User: The target is a winged helix-turn-helix domain-containing protein from Bacteroidales.

Target sequence: MMDREVIGLNAGLVWNALNNSEEKLTLKGLKKVTKLKDKELYAAIGWLSREDKISIEEVEGGDLLIGLI

Starting nanobody, numbered sequentially along the chain: QVQLVESGGALVQPGGSLRLSCAASGFTGDNSRKRWYRQAPGKEREWVAGISHRSGRKSYEDSVEGRFTISRDDARNTVYLQMNSLKPEDTAVYYCTKTIFPPHPFSADEYWGQGTQVTVSS

Here is the predicted structure of the unmutated complex.
Amino acid sequence: MMDREVIGLNAGLVWNALNNSEEKLTLKGLKKVTKLKDKELYAAIGWLSREDKISIEEVEGGDLLIGLI
Amino acid sequence: QVQLVESGGALVQPGGSLRLSCAASGFTGDNSRKRWYRQAPGKEREWVAGISHRSGRKSYEDSVEGRFTISRDDARNTVYLQMNSLKPEDTAVYYCTKTIFPPHPFSADEYWGQGTQVTVSS
Repeated sequence: MMDREVIGLNAGLVWNALNNSEEKLTLKGLKKVTKLKDKELYAAIGWLSREDKISIEEVEGGDLLIGLI
Repeated sequence: QVQLVESGGALVQPGGSLRLSCAASGFTGDNSRKRWYRQAPGKEREWVAGISHRSGRKSYEDSVEGRFTISRDDARNTVYLQMNSLKPEDTAVYYCTKTIFPPHPFSADEYWGQGTQVTVSS
């Protein structure tokens, strides 16, 4: 069940993956590193965006490029 | 008890340079990210630059890229903002922040300094 606590924990996983990376990561890259499923990943990104912690950029091929701000 | 103390703010002429410092005290062995924010009178606070503790990755807001450089001295637990080619629109109170995202609670912990005033004027 994906509730607030789970989404917050997943946001932490995503934030820390970005914080440990020397480069911005695509959604594909974040899935690889975090092992999160699509729904889990998108919810975590929404959380981080609401907290003003990330930049989101569209790249060719329709993927998103995510970095810390 | 994490504390952040900014210093180095001053009055400087356009085209000048200034280096801000952010000295951190308290727990330092973490996977944190330190950032500089600024706030001009009557405006919302805006992000300026950031540096990740572990990876060393730096990022900058577009209007300062090429002019400002963030750096760190791990031995002194201090982060710097070198500001070159200063413009009147850079006038603001500059704040240092530190973010960590622990497993619990399920939101980021964020720490802020008191700010240091930078004024760019003739």

Reply: Every structure and binding outcome here is predicted, and none is measured.

User: The first trial pairs N31F in CDR1 with P103E in CDR3. Binder N31 hydrogen-bonds to target N16 and N19, while P103 grazes target L9. Is predicted binding enhanced?

Reply: No, diminished, so the start remains the reference. No reliable pose emerges. Phenylalanine cannot replace the amide's hydrogen bonds, but either mutation could be responsible.

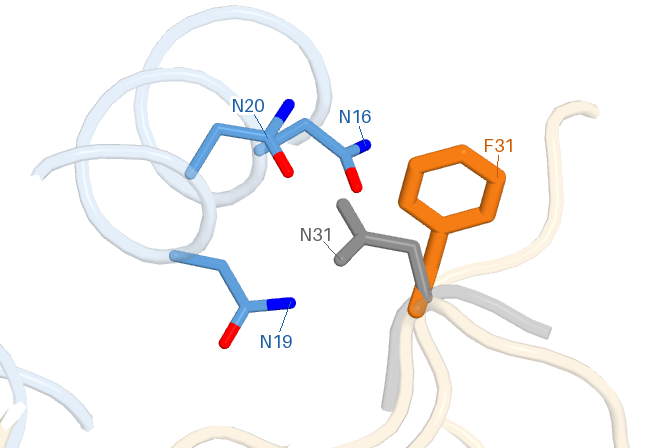
N31F is shown with the old side chain gray, the new one orange, and target N16, N19 and N20 blue. The close-ups each come from a single predicted structure, whose polar contacts are dashed; the text counts only contacts that most of the models share.

User: Summarise the binding consequence of R35L. This CDR1 arginine lies against target I69 and bonds to its backbone, near the like-charged target K53.

Reply: Essentially unaltered binding is predicted, so R35 stays. Leucine only brushes I69, and relief from repulsion may offset the lost contacts.

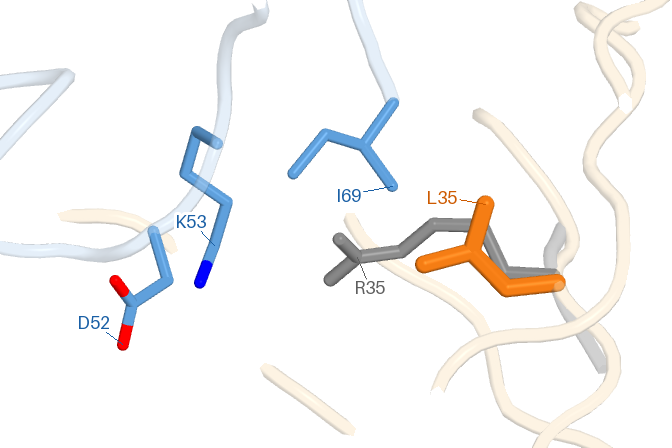
R35L is shown with target D52, K53 and I69.

User: Binder R33, in CDR1, rests on target W15 and L68 and bonds to the backbone of target L68 and I69. Rate R33M as positive, negative or null for affinity.

Reply: Most likely negative, with a large predicted loss and no dependable pose. Methionine keeps a long chain but presumably lacks the hydrogen-bond donors needed here.

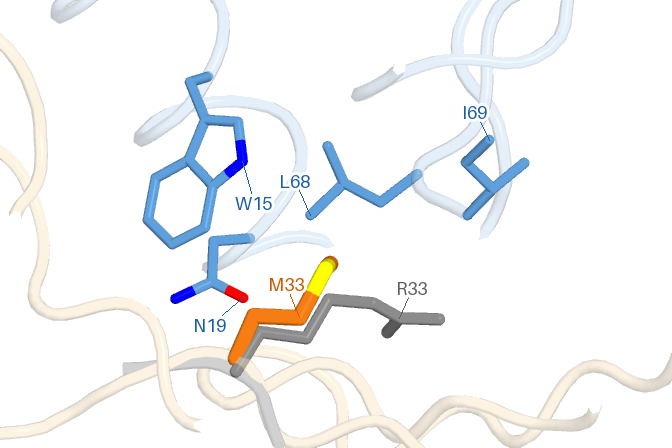
R33M is laid onto the reference pose beside target W15, L68 and I69.

User: In CDR3, F101 contacts target A11, G12, W15 and L48, and its backbone bonds to target N16. Would ordering F101Y give me a better binder?

Reply: Yes, a better binder is predicted, and it becomes the reference. Tyrosine keeps most of those contacts, and its hydroxyl adds a hydrogen bond to target E51, the likely source of the gain.

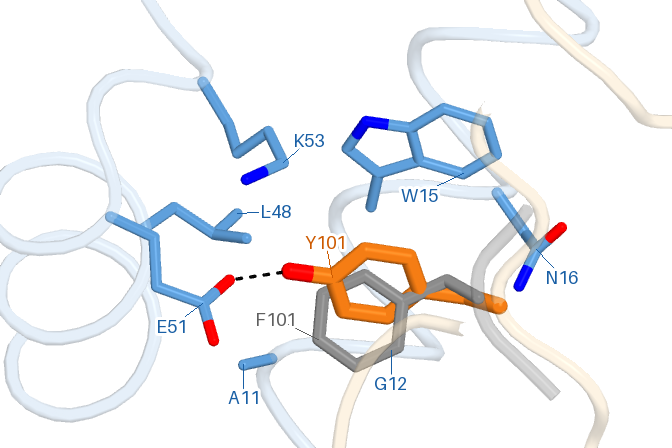
F101Y is shown with target G12, W15, L48 and E51.

User: Predict the outcome of Y101F with F106Q on complex formation. In CDR3, Y101 bonds to target E51 and F106 leans on target E5.

Reply: Complex formation is predicted to be disfavoured, and the pose is uncertain. Removing the hydroxyl undoes the previous gain, so the effect of F106Q is unclear.

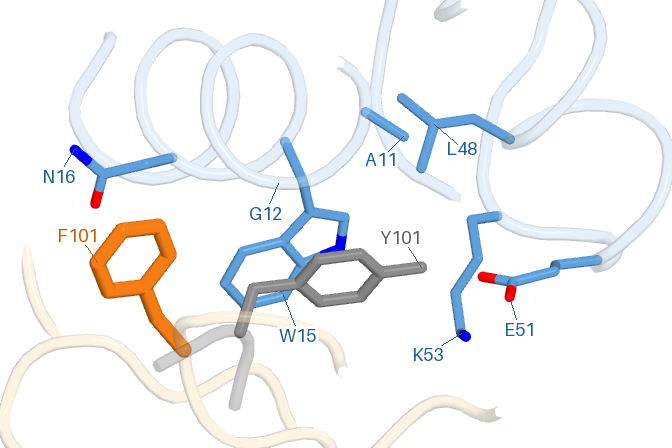
Y101F is shown with target W15, L48 and E51.

User: S55, in CDR2, bonds to the backbone of target N19 and touches target N20. Does S55Y enhance predicted binding?

Reply: No, it is diminished. Tyrosine spreads over target N20, S21 and E22, but the backbone bond disappears and binder R57 loses contact with E22. A small hydrogen-bond donor seems to fit better.

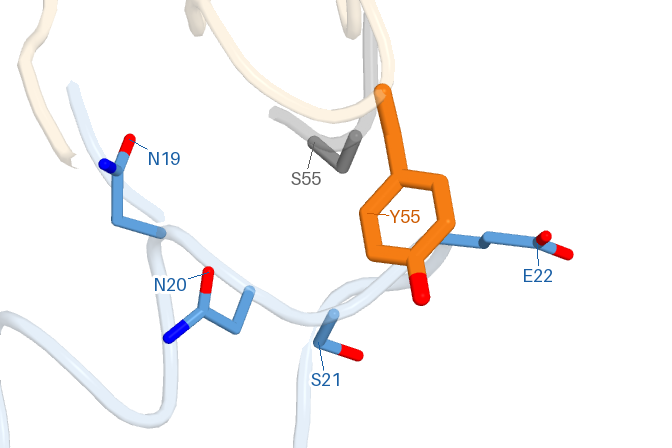
S55Y is shown with target N19 through E22.

User: Summarise the consequence of S55G with Y101H, replacing the binder side chains that bond to target N19 and E51.

Reply: Greatly reduced binding is predicted, without a trustworthy pose. Glycine has no hydroxyl, and histidine is shorter and more polar than tyrosine. Either or both could matter.

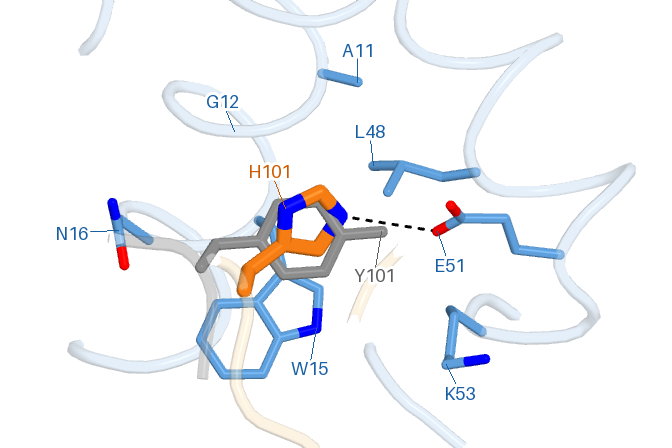
Y101H is shown with target W15, L48 and E51.

User: R57, in CDR2, lies along target E22 and E23. Rate R57F for affinity.

Reply: Most likely positive, with a large predicted gain, so F57 joins Y101 in the reference. The ring covers target E22, E23 and now K24, while binder N31 trades a bond to target N16 for one to N20. Phenylalanine probably suits the hydrocarbon stems of these charged residues without repelling K24.

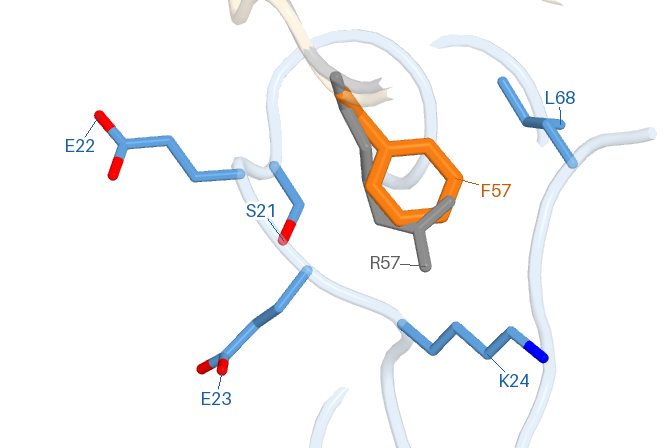
R57F is shown with target E22, E23 and K24.

User: Would ordering R33K give me a better binder? It keeps the charge where arginine meets target W15, L68 and I69.

Reply: No, a far worse binder is predicted, with no reliable pose. Charge alone seems insufficient, as lysine lacks the flat guanidinium group that can both pack and bridge backbone carbonyls.

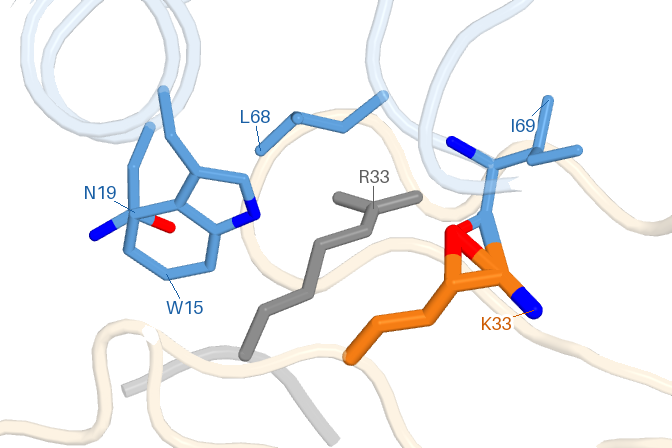
R33K is shown with target W15, L68 and I69.

User: In CDR3, P105 skims target L9, and A108 skims target E51 and K53. Predict how P105M with A108G affects complex formation.

Reply: It is predicted to be favoured, and both mutations enter the reference. M105 still only grazes L9, G108 makes no lasting contact, and binder R35 now rests against target K53. These contacts explain little. The loop may settle differently, but neither mutation can be credited alone.

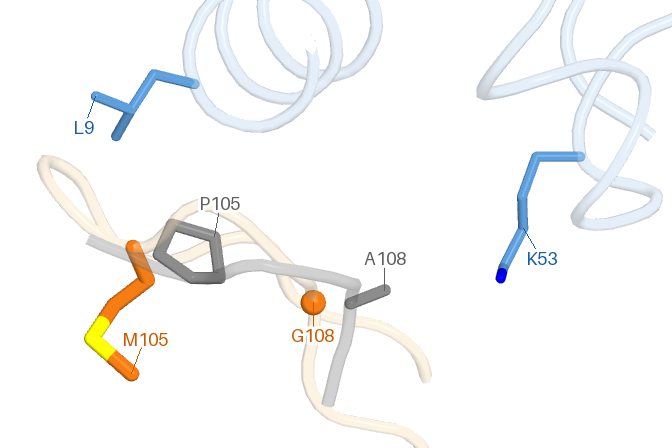
P105M and A108G are shown with target L9 and K53.

User: Is predicted binding enhanced by N31H with R33Y? Binder N31 bonds to target N19, and R33 holds target W15, L68 and I69.

Reply: No, sharply diminished. H31 keeps only its backbone bond to N19. Y33 contacts all of arginine's partners but loses the bond to I69, and binder R35 and Y37 lose theirs to target D52. The thinner hydrogen bonding is a plausible cause, though each mutation's share is unknown.

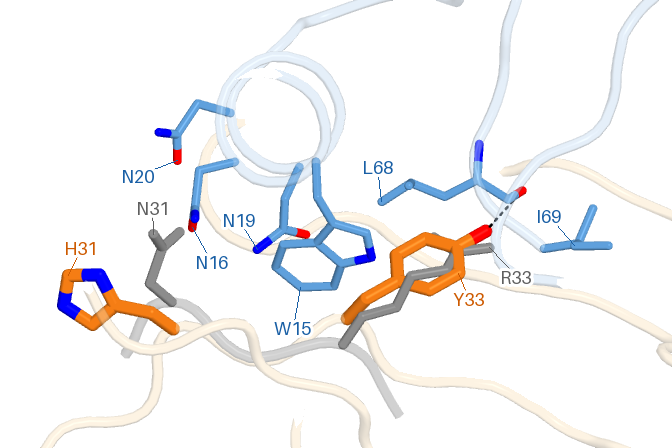
R33Y and N31H are shown with target W15, N19, L68 and I69.

User: Summarise the binding consequence of K34E, at a CDR1 position with no consistent target contact.

Reply: Much reduced binding is predicted. Glutamate makes no steady contact either, yet the pose shifts, and binder N31, R33 and R35 lose contacts with target N19, W15 and D52, respectively. The effect looks indirect, perhaps through the shape of CDR1.

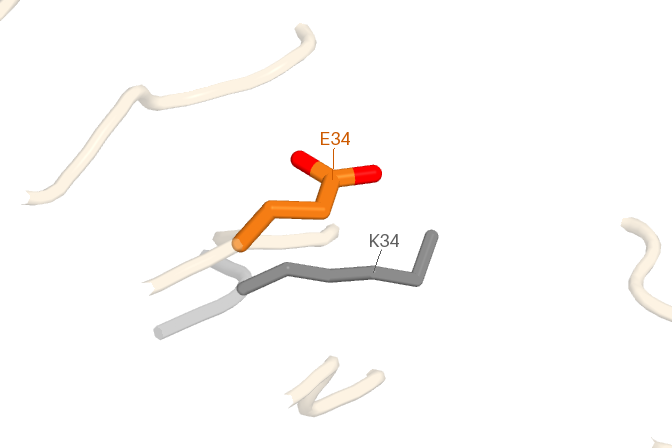
K34E is shown with no target residue near enough to draw.

User: Binder S55 now bonds to the backbone of target N19 and S21, beside N20. Rate S55R for affinity.

Reply: Most likely negative, by a wide predicted margin. Arginine forms a salt bridge with target E22, but the backbone bonds vanish, the pose moves and binder R33 leaves target W15. As with tyrosine, bulk probably disrupts a close fit.

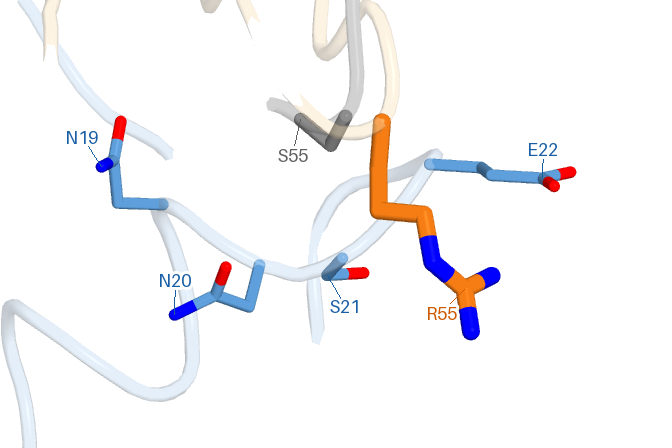
S55R is shown with target N19 through E22.

User: Would ordering F57R, replacing the ring on target E22, E23 and K24, give me a better binder?

Reply: No, a worse binder is expected. Arginine loses the K24 contact, and binder R35 and S55 lose bonds to target I69 and S21. This again suggests that a neutral ring suits the patch despite its glutamates.

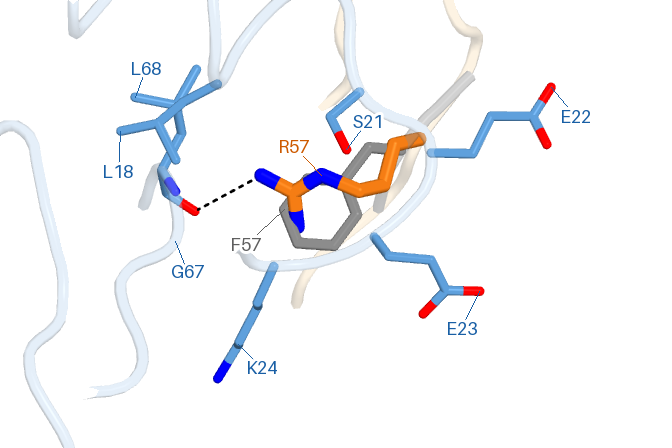
F57R is shown with target E22, E23 and K24.

User: H104, in CDR3, lightly touches target L9. Predict the outcome of H104D on complex formation.

Reply: It is predicted to leave complex formation about the same, so H104 stays. Aspartate also just brushes L9, probably too little contact for its charge to matter.

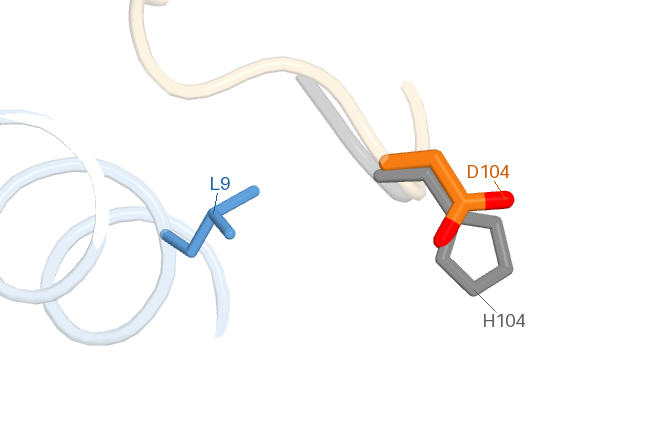
H104D is shown with target L9.

User: Binder Y101 sits against target G12, W15 and L48 and bonds to target N16 and E51. Is predicted binding enhanced by Y101M?

Reply: No, greatly diminished. Methionine touches G12, W15 and N16 but gives up L48 and the hydrogen bonds. Hydrophobic bulk apparently cannot replace a ring with a polar tip.

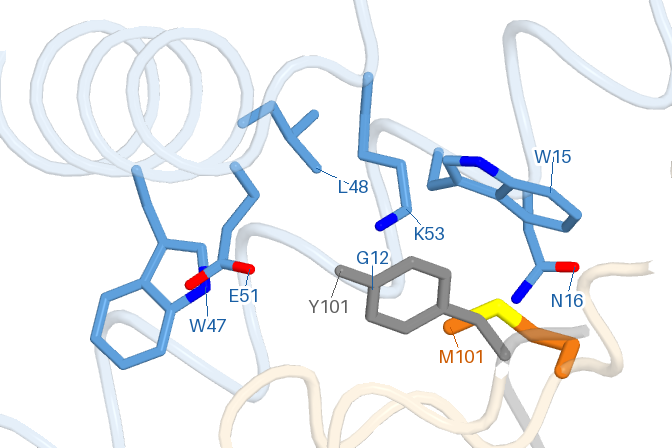
Y101M is shown with target G12, W15, N16, L48 and E51.

User: Which design ranks highest, and what does this target want from a binder?

Reply: The best variant carries R57F, F101Y, P105M and A108G. It is predicted to bind far better than the start, with a confidently modelled interface.

Its sequence: QVQLVESGGALVQPGGSLRLSCAASGFTGDNSRKRWYRQAPGKEREWVAGISHRSGFKSYEDSVEGRFTISRDDARNTVYLQMNSLKPEDTAVYYCTKTIYPPHMFSGDEYWGQGTQVTVSS

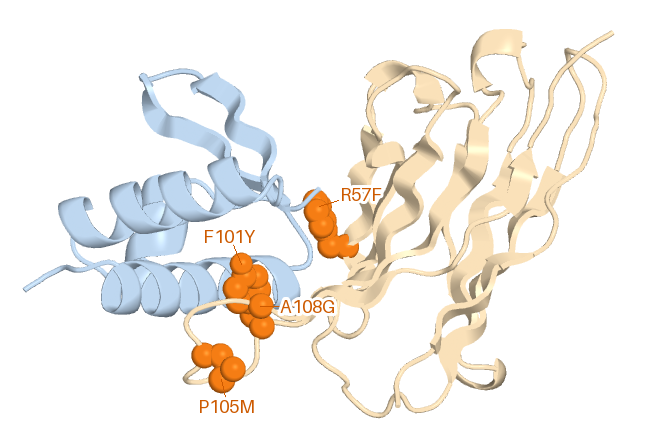
The whole complex is shown with the target pale blue, the binder pale orange and side chains differing from the start as orange spheres.

The predictions favour tyrosine at binder position 101, lying against target W15 and reaching E51, and phenylalanine at 57, covering the target loop from E22 to K24. They favour arginine at 33 to grip the backbone of target L68 and I69, and a small serine at 55 to bond to the backbone around target N19.

Binder K34 is worth keeping despite its lack of contact. Asparagine at 31, methionine at 105 and glycine at 108 are supported only by paired mutations. Binder F106 lies against target R4, E5, G8, L9 and W47, but is never varied alone. Positions 35 and 104 tolerate the substitutions tried.

The predictions argue against bulky side chains at 55, glutamate at 34, lysine or methionine at 33, and methionine at 101. They also caution against choosing by charge alone, since arginine at either 55 or 57 reaches a target glutamate yet ranks below a neutral residue that appears to fit better.